# Substitutions in a nanobody against a DUF5615 domain-containing protein

Target, a bacterial DUF5615 domain-containing protein: MASVGHDVVWAGDWPEDPGDEIILARAYDDRGILVTLDKDFGELAVFRGSPHCGILRLVDFRASQQAAVCVQVLRKHADELAAGAIITAEPGILRIRNPHHPPS

Starting nanobody, numbered sequentially rather than by an antibody scheme: QVQLVESGGGLVQAGDSLTLSCAASGRTDLIASLGWFRQHPGKEREFVASINLSGGSTYYADSVKGRFTISRDDVKNMVYLQMNSLKPEDTAVYYCAARFRLIVKGGRLNVVYWGQGTQVTVSS

Modelled complex:
């Protein structure tokens, strides 16, 4: 069972937020899924079609719930995220926007 | 899903060596780092060592530097913790842990999958 704690120390922590476009580009370069806890994350960069390996937006969850939501989404939708889906999760609601649009 | 299975724990004497093993299977493409945490009786889990799957960088808690070595076998999807010069203070349940490949914006979130743990007991 996955767990998250603000007290969990793991080497290689992300040092500082470098801004929306830079963090999105680094997630793509690392082939990592971008998880945003920020309601207003990067709509401009995503709207412009910047490449990514999946975006999971967590909206209106308590901090204690965030890791569990990530685990649940990854268990069911990891392949969709890897293919570039954007998933917005709110309590009781999961919205999936698949990359079924013109090739970028 | 990711599965982590630890082995190698047991009862040893102070000064002995012990090797813990962790087998990772399933969606290992979702894992950024593998590592070890330990939990002393009545305490919270604490970081011991980790290895990044990209580039192989290793990290150690100060309390184990020079005595413990983390390594991996990519072919077998195995991670090892070589524990030398064991002390009674090293007595704990040792957990293999996998940190998911997530980049987080707007906060700090480390999503970790835990193994079941293996007991290491070091008698004086």
């Amino acid at each position: 069972m996955a767990s998250v704690g603000h007290d969990v120390v793991w080497a290689g922590d992300w040092p500082e937020d470098p801004g929306d476009e830079i963090i999105l580009a680094r997630a793509y370069d690392d082939r990592g899924i971008l998880v945003t806890l920020d309601k207003d994350f990067g709509e401009l960069a995503v709207f412009r079609g910047s490449p990514h390996c999946g975006i999971l937006r967590l909206v209106d969850f308590r901090a204690s719930q965030q890791a569990a939501v990530c685990v649940q989404v990854l268990r069911k939708h990891a392949d969709e995220l890897a293919a570039g889906a954007i998933i917005t999760a709110e309590p009781g609601i999961l919205r999936i926007r698949n990359p079924h649009h013109p090739p970028s | 899903q990711v599965q982590l299975v630890e082995s190698g724990g047991g009862l040893v004497q102070a000064g002995d060596s012990l090797t813990l093993s962790c087998a990772a299977s399933g969606r290992t493409d979702l894992i950024a780092s593998l590592g070890w945490f330990r939990q002393h009786p009545g305490k919270e889990r604490e970081f011991v060592a980790s290895i990044n799957l990209s580039g192989g960088s290793t990290y150690y808690a100060d309390s184990v530097k020079g005595r413990f070595t983390i390594s991996r076998d990519d072919v077998k999807n195995m991670v090892y913790l070589q524990m030398n010069s064991l002390k009674p203070e090293d007595t704990a349940v040792y957990y293999c842990a996998a940190r998911f490949r997530l980049i987080v914006k707007g906060g700090r979130l480390n999503v970790v999958y835990w193994g079941q743990g293996t007991q290491v007991t070091v008698s004086s």

All structures and binding outcomes here are computed predictions, and none has been measured.

## CDR3 and the neighbouring loops

Do Gly106 to Pro and Asn110 to Gly, both in the nanobody's CDR3, strengthen binding over the starting design?

Result: No, predicted binding weakens sharply. Gly106 originally grazes target Leu37 and Asp38, and Asn110 grazes target Ser3, Val8 and Trp10. The variant cannot be placed reliably. Such light contacts explain little, but proline restricts a backbone and glycine loosens it, so either could disturb the loop.

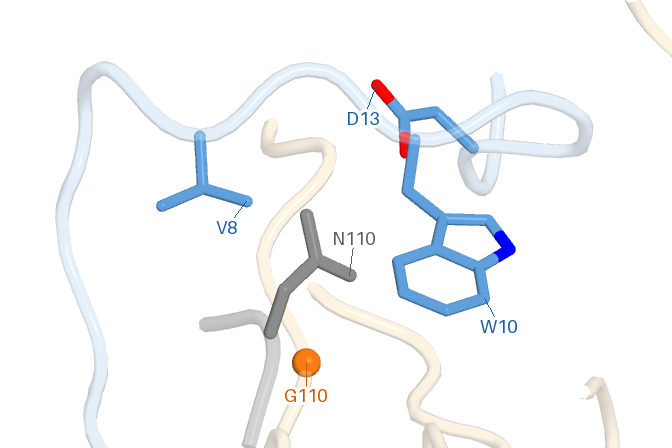
Asn110 to Gly near target Val8, Trp10 and Asp13, overlaid on the earlier pose, with the old side chain gray, the new orange and target residues blue. Dashes in these pictures mark polar contacts in a single prediction; the text counts only contacts that most of the models share.

Would you expect Arg27 to Gln in CDR1, with Val111 to Ile in CDR3, to help the nanobody engage the target?

Result: No, they should greatly hinder it. Arg27 forms a salt bridge with target Asp79, and Val111 rests against target Ala67 and Cys70. Glutamine removes a charge and isoleucine adds bulk, but no dependable pose emerges to show which matters.

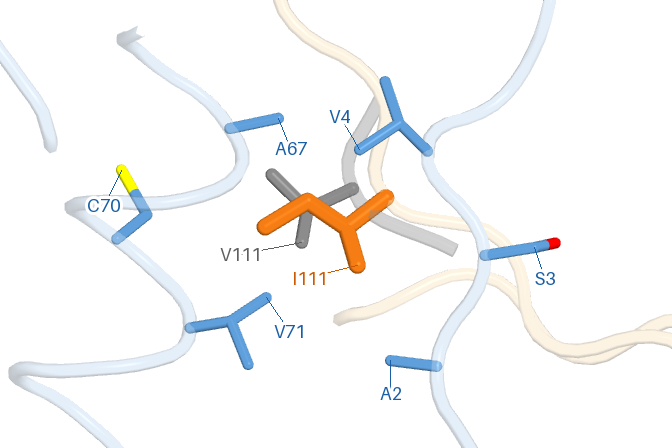
Val111 to Ile near target Ala67, Cys70 and Val71.

Are Arg27 to Thr and, in CDR2, Asn52 to His harmful or helpful to the complex?

Result: Helpful, by prediction, and this variant becomes the working design. Thr27 gives up the salt bridge and lies against target Ala78 and Asp79, while neither residue at 52 makes a lasting contact. The pose shifts, letting nanobody Val2 hydrogen-bond to target Arg75 as some nonpolar contacts elsewhere lapse. Neither substitution can be credited alone, but the salt bridge appears dispensable.

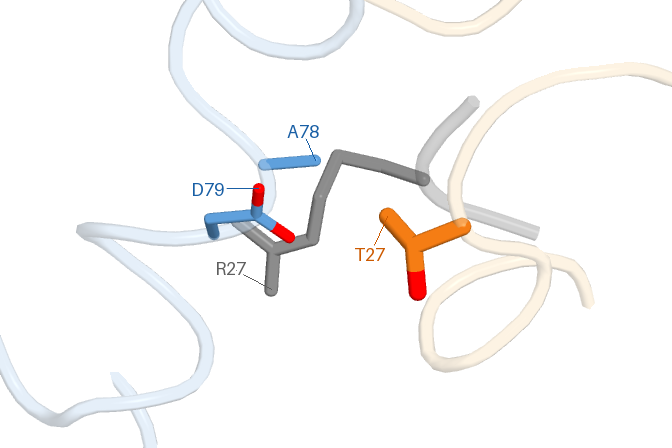
Arg27 to Thr beside target Ala78 and Asp79, with the old binder overlaid on the new pose.

## CDR3 against the target's helices and strand

Are Ala98 to Thr and Phe100 to Asn bad news for binding?

Result: Yes, very bad news in the prediction. Ala98 has no consistent target contact, whereas Phe100 leans on target Leu74. The variant finds no convincing pose. A small polar amide is probably a poor partner for leucine, though Thr98 may also contribute.

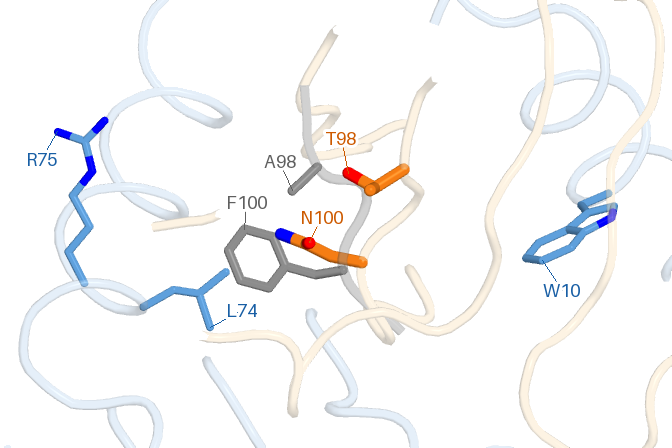
Ala98 to Thr and Phe100 to Asn, with target Trp10, Leu74 and Arg75.

How should Tyr113 to Phe rank against the working design?

Result: Far below it in predicted binding. Both rings lie against target Val71 and Arg75, but only tyrosine hydrogen-bonds to that arginine. Nanobody Val2 also loses its packing there, and gains elsewhere do not compensate. The hydroxyl may help seat this edge of the interface.

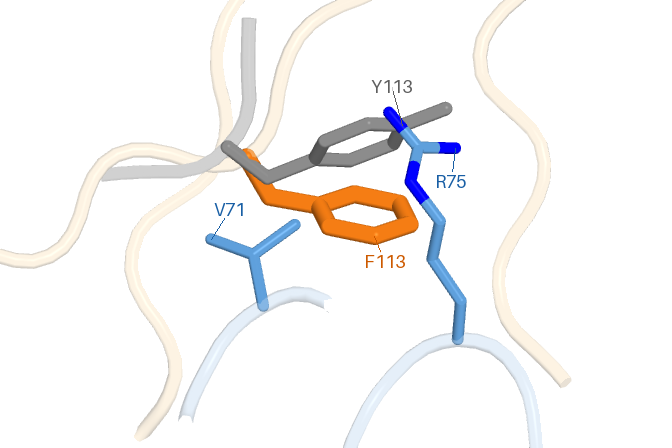
Tyr113 to Phe beside target Val71 and Arg75.

Is the variant carrying Arg99 to Ile and Ile103 to Trp predicted to be an improvement?

Result: No, a large step backward, with no trustworthy pose. Arg99 only brushes target Trp10. Ile103, however, nestles among target Arg26, Ala27 and Leu34 while its backbone pairs with target Ile33 and Val35. Tryptophan may be too large for that space, although it is not tested alone.

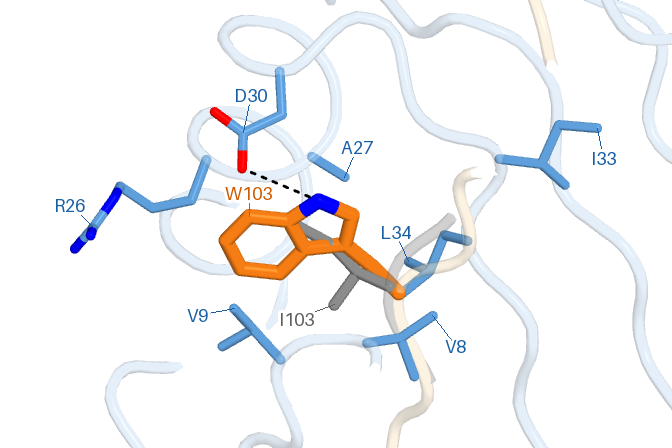
Ile103 to Trp among target Val9, Arg26, Ala27 and Leu34.

Does Val111 to Pro bring stronger binding than the working design?

Result: Yes, stronger binding is predicted, and Pro111 joins the working design. Proline keeps valine's contact with target Cys70. Elsewhere, nanobody Ser33 and His52 gain hydrogen bonds to target Asp7, and Thr27 to target Asp79, while Val2 loses one to target Arg75. The ring may hold CDR3 in a shape that seats the other loops better.

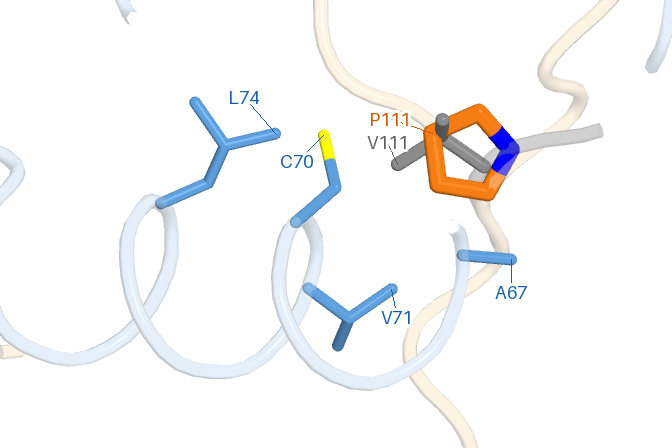
Val111 to Pro near target Ala67, Cys70, Val71 and Leu74.

Would you expect Ile103 to Val to help engagement?

Result: No, predicted engagement seems unaffected, so Ile103 stays. Valine no longer reaches target Val9 and Arg26, but retains target Ala27, Leu34 and the backbone pairing. That pairing may matter more than filling the space completely.

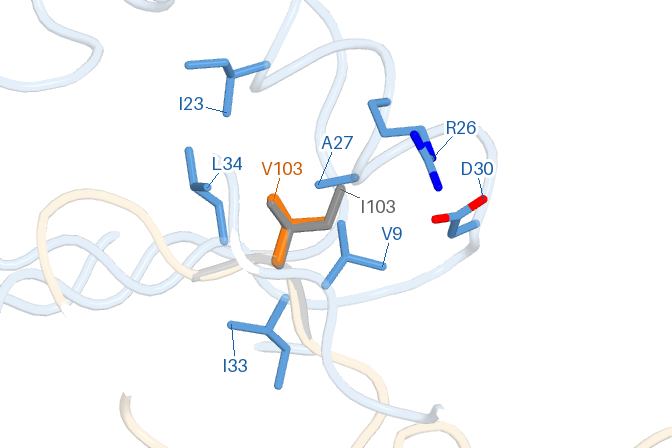
Ile103 to Val among target Val9, Arg26, Ala27 and Leu34.

Is Phe100 to Tyr harmful or helpful?

Result: Harmful, as modelled. Either ring meets target Leu74, but nanobody Val2 loses its backbone hydrogen bond with target Arg75. The added hydroxyl may suit this nonpolar spot poorly, which would also fit the outcome of the Asn100 variant.

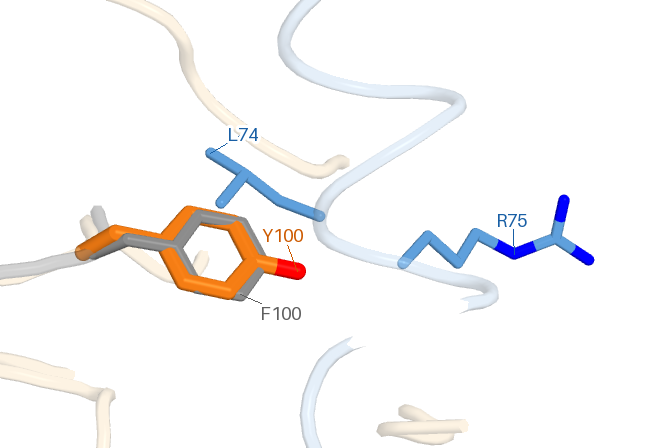
Phe100 to Tyr beside target Leu74 and Arg75.

## Around target Asp7 and Trp10

Is Ala32 to Trp, in CDR1, bad news for binding?

Result: Yes, binding is expected to weaken. Tryptophan keeps alanine's contact with target Asp7 and adds a hydrogen bond to it. However, nanobody Leu102 loses its backbone bond to that residue, and Arg101 its bond to target Arg31. The bulky ring plausibly nudges CDR3 out of place.

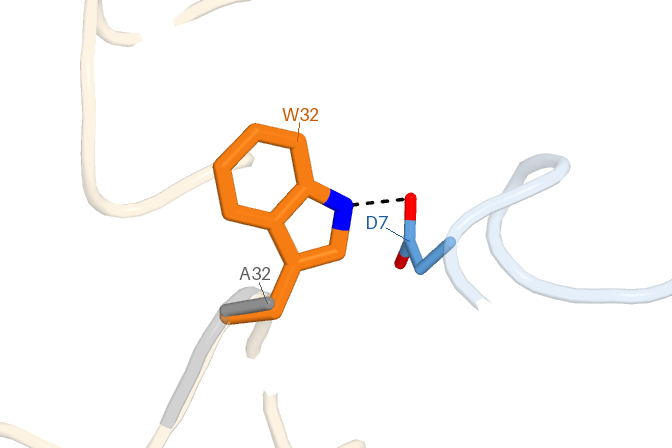
Ala32 to Trp beside target Asp7.

Where should Tyr59 to Met in CDR2, with Leu109 to Met in CDR3, rank against the working design?

Result: Level with it in predicted binding, so neither is kept. Position 59 skims the target's N-terminus either way. Met109 preserves leucine's backbone bond to target Trp10 and contacts with target Gln66 and Ala67, and also reaches target Val35, Leu58 and Cys70. The contacts do not explain why this wider reach brings no net gain.

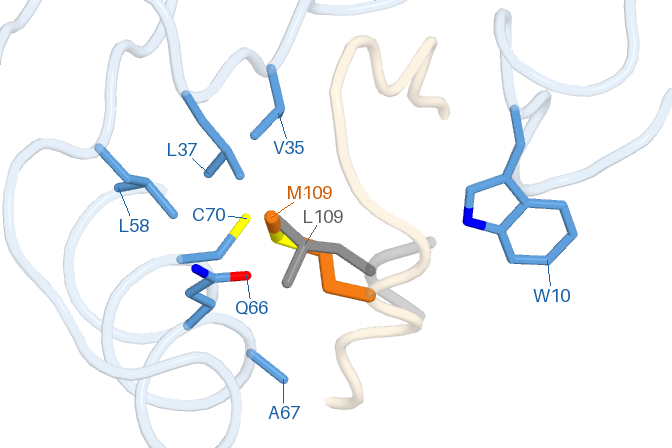
Leu109 to Met among target Val35, Leu58, Gln66, Ala67 and Cys70.

Is Arg101 to Ala predicted to improve on the working design?

Result: No, it is a major step backward. Arg101 lies along target Arg31 and Gly32, hydrogen-bonds to the former's backbone, and pairs its own backbone with target Ile33. The alanine variant has no credible pose, suggesting that the long polar side chain anchors this stretch.

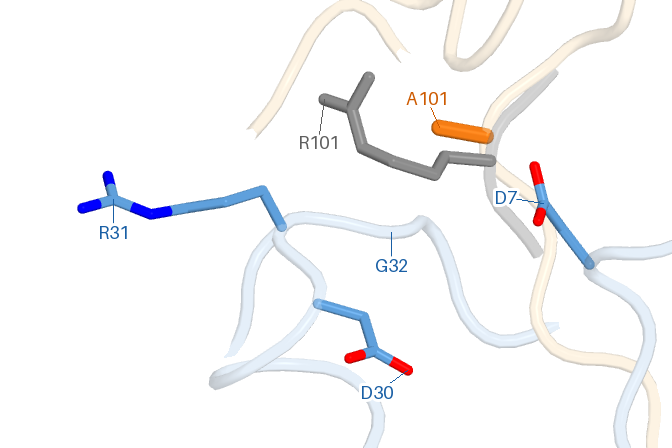
Arg101 to Ala near target Asp30, Arg31 and Gly32.

Does Arg99 to Ser strengthen binding?

Result: No, predicted binding matches the working design, which keeps Arg99. Arginine rests against target Asp7, whereas serine hydrogen-bonds to it and to the backbone of target Val4. Nanobody Asn110 loses touch with target Trp10. This tolerance hints that Trp103 was the greater problem in the earlier pair, although Ile99 remains untested alone.

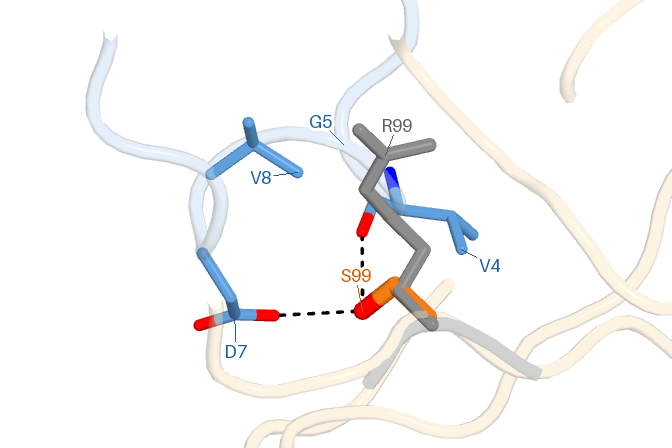
Arg99 to Ser near target Val4 and Asp7.

Would you expect Arg108 to Gly and Asn110 to Gly to help engagement?

Result: No, they should hinder it severely, and no reliable pose is found. Both original side chains lie against target Trp10, and Arg108 forms a salt bridge with target Asp13. Glycines remove these contacts and probably slacken the loop. Both variants containing Gly110 fare badly, but neither isolates it.

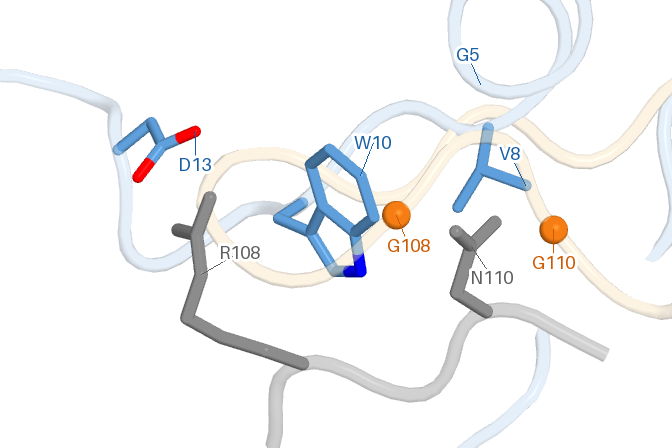
Arg108 to Gly and Asn110 to Gly near target Trp10 and Asp13, overlaid on the earlier pose.

## Across the three binding loops

Is Lys105 to Arg, in CDR3, harmful or helpful?

Result: Neither; it is predicted to be roughly neutral and is not kept. Both residues touch target Ile23 and Phe41 and pair with the backbone of target Val35. Arginine adds a salt bridge to target Asp17 and contacts with target Thr36 and Leu37. Either long, positive side chain seems adequate.

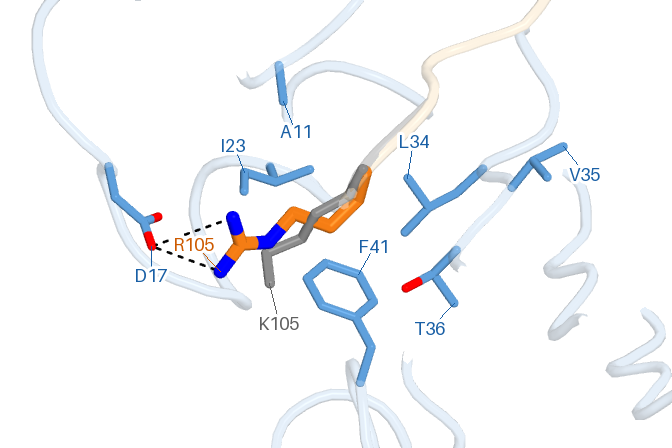
Lys105 to Arg near target Asp17, Ile23, Thr36 and Phe41.

Is Tyr59 to Leu bad news for binding?

Result: No, it is neither good nor bad in the prediction, and Tyr59 stays. Tyrosine only grazes target Ser3, and leucine makes no lasting contact. As the methionine variant also suggests, this position appears peripheral.

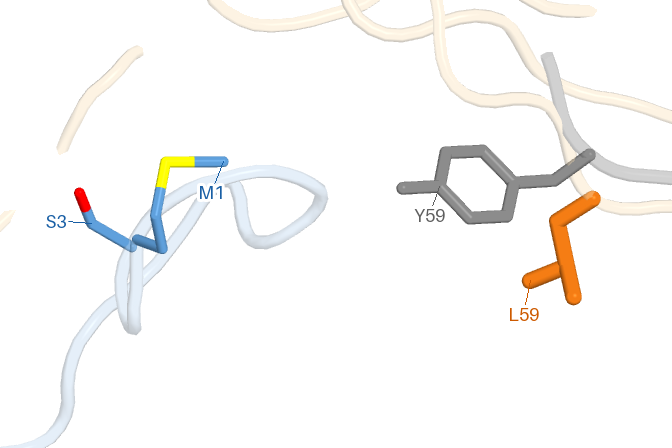
Tyr59 to Leu near target Met1 and Ser3.

How should Leu30 to Ile, in CDR1, rank against the working design?

Result: Above it in predicted binding, so Ile30 is carried forward. Isoleucine retains leucine's contacts with target Ile33, Ala78 and Ala82 and also reaches target Leu74. Branching nearer the backbone probably fits this hydrophobic patch better at the same size.

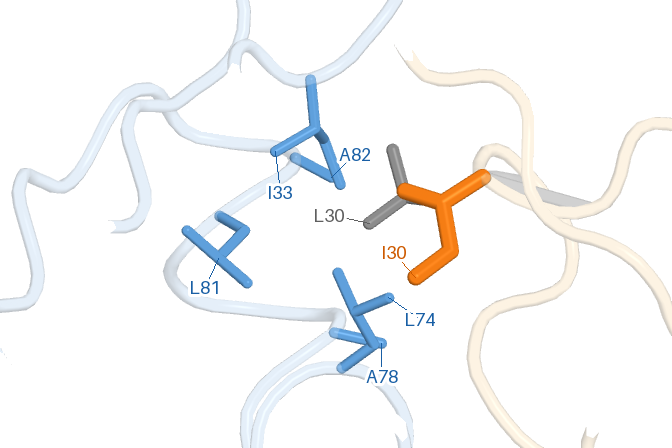
Leu30 to Ile among target Ile33, Leu74, Ala78 and Ala82.

Are Arg101 to Ile and Leu102 to Lys together predicted to be an improvement?

Result: No, a long step backward, with no dependable pose. Isoleucine cannot make Arg101's side-chain hydrogen bonds to the backbone of target Asp30 and Arg31. Lysine puts a charge where Leu102 sits among target Val8, Val35 and Leu74. Either could be responsible, and the alanine variant already points to a need for Arg101.

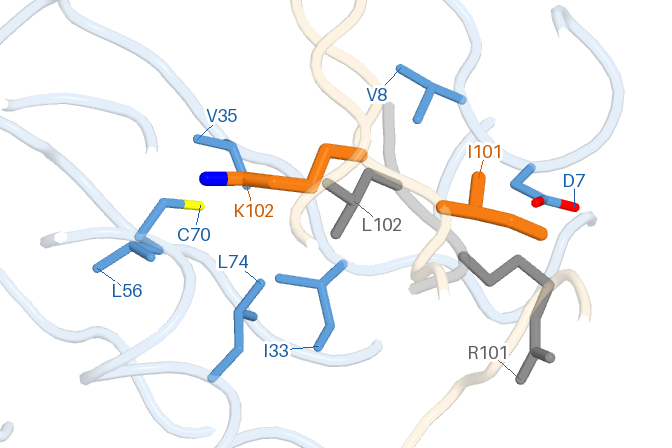
Arg101 to Ile and Leu102 to Lys near target Val8, Ile33, Val35 and Leu74, overlaid on the earlier pose.

## What this target wants from a binder

The best design carries Arg27 to Thr, Leu30 to Ile, Asn52 to His and Val111 to Pro. It is predicted to bind far better than the starting nanobody, with a confidently modelled interface.

Final sequence: QVQLVESGGGLVQAGDSLTLSCAASGTTDIIASLGWFRQHPGKEREFVASIHLSGGSTYYADSVKGRFTISRDDVKNMVYLQMNSLKPEDTAVYYCAARFRLIVKGGRLNPVYWGQGTQVTVSS

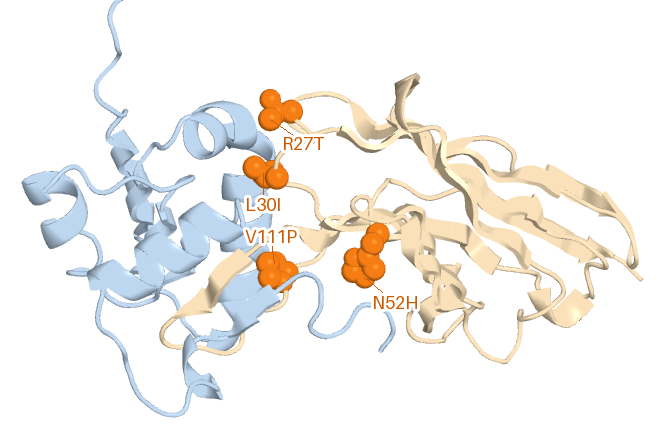
The final complex, with the target pale blue, the nanobody pale orange and side chains that differ from the start as orange spheres.

The predictions favor a CDR3 whose residues 101 to 105 form backbone hydrogen bonds with target Ile33 and Val35 on one side and target Asp7, Val9 and Ala11 on the other. Along this stretch, they favor arginine at 101, hydrophobic Leu102, isoleucine or valine at 103, and lysine or arginine at 105. Nanobody Arg108 and Asn110, beside target Trp10, are best left in place.

Against the target's helices, the favored nanobody residues are nonpolar Ile30 and Phe100 at target Leu74, rigid Pro111 at target Cys70, and Tyr113, hydroxyl included, at target Arg75. Thr27 and His52, introduced together, end up hydrogen-bonding to target Asp79 and Asp7 respectively. Nanobody positions 59, 99 and 109 tolerate some change.

The predictions argue against bulk at 32, a hydroxyl on the ring at 100, and removing Arg101 or the Tyr113 hydroxyl. From paired substitutions only, they also discourage tryptophan at 103, a charge at 102, proline at 106 and glycines at 108 and 110. Extra contacts alone do not reliably improve predicted binding, especially when they come at the cost of CDR3's backbone pairing.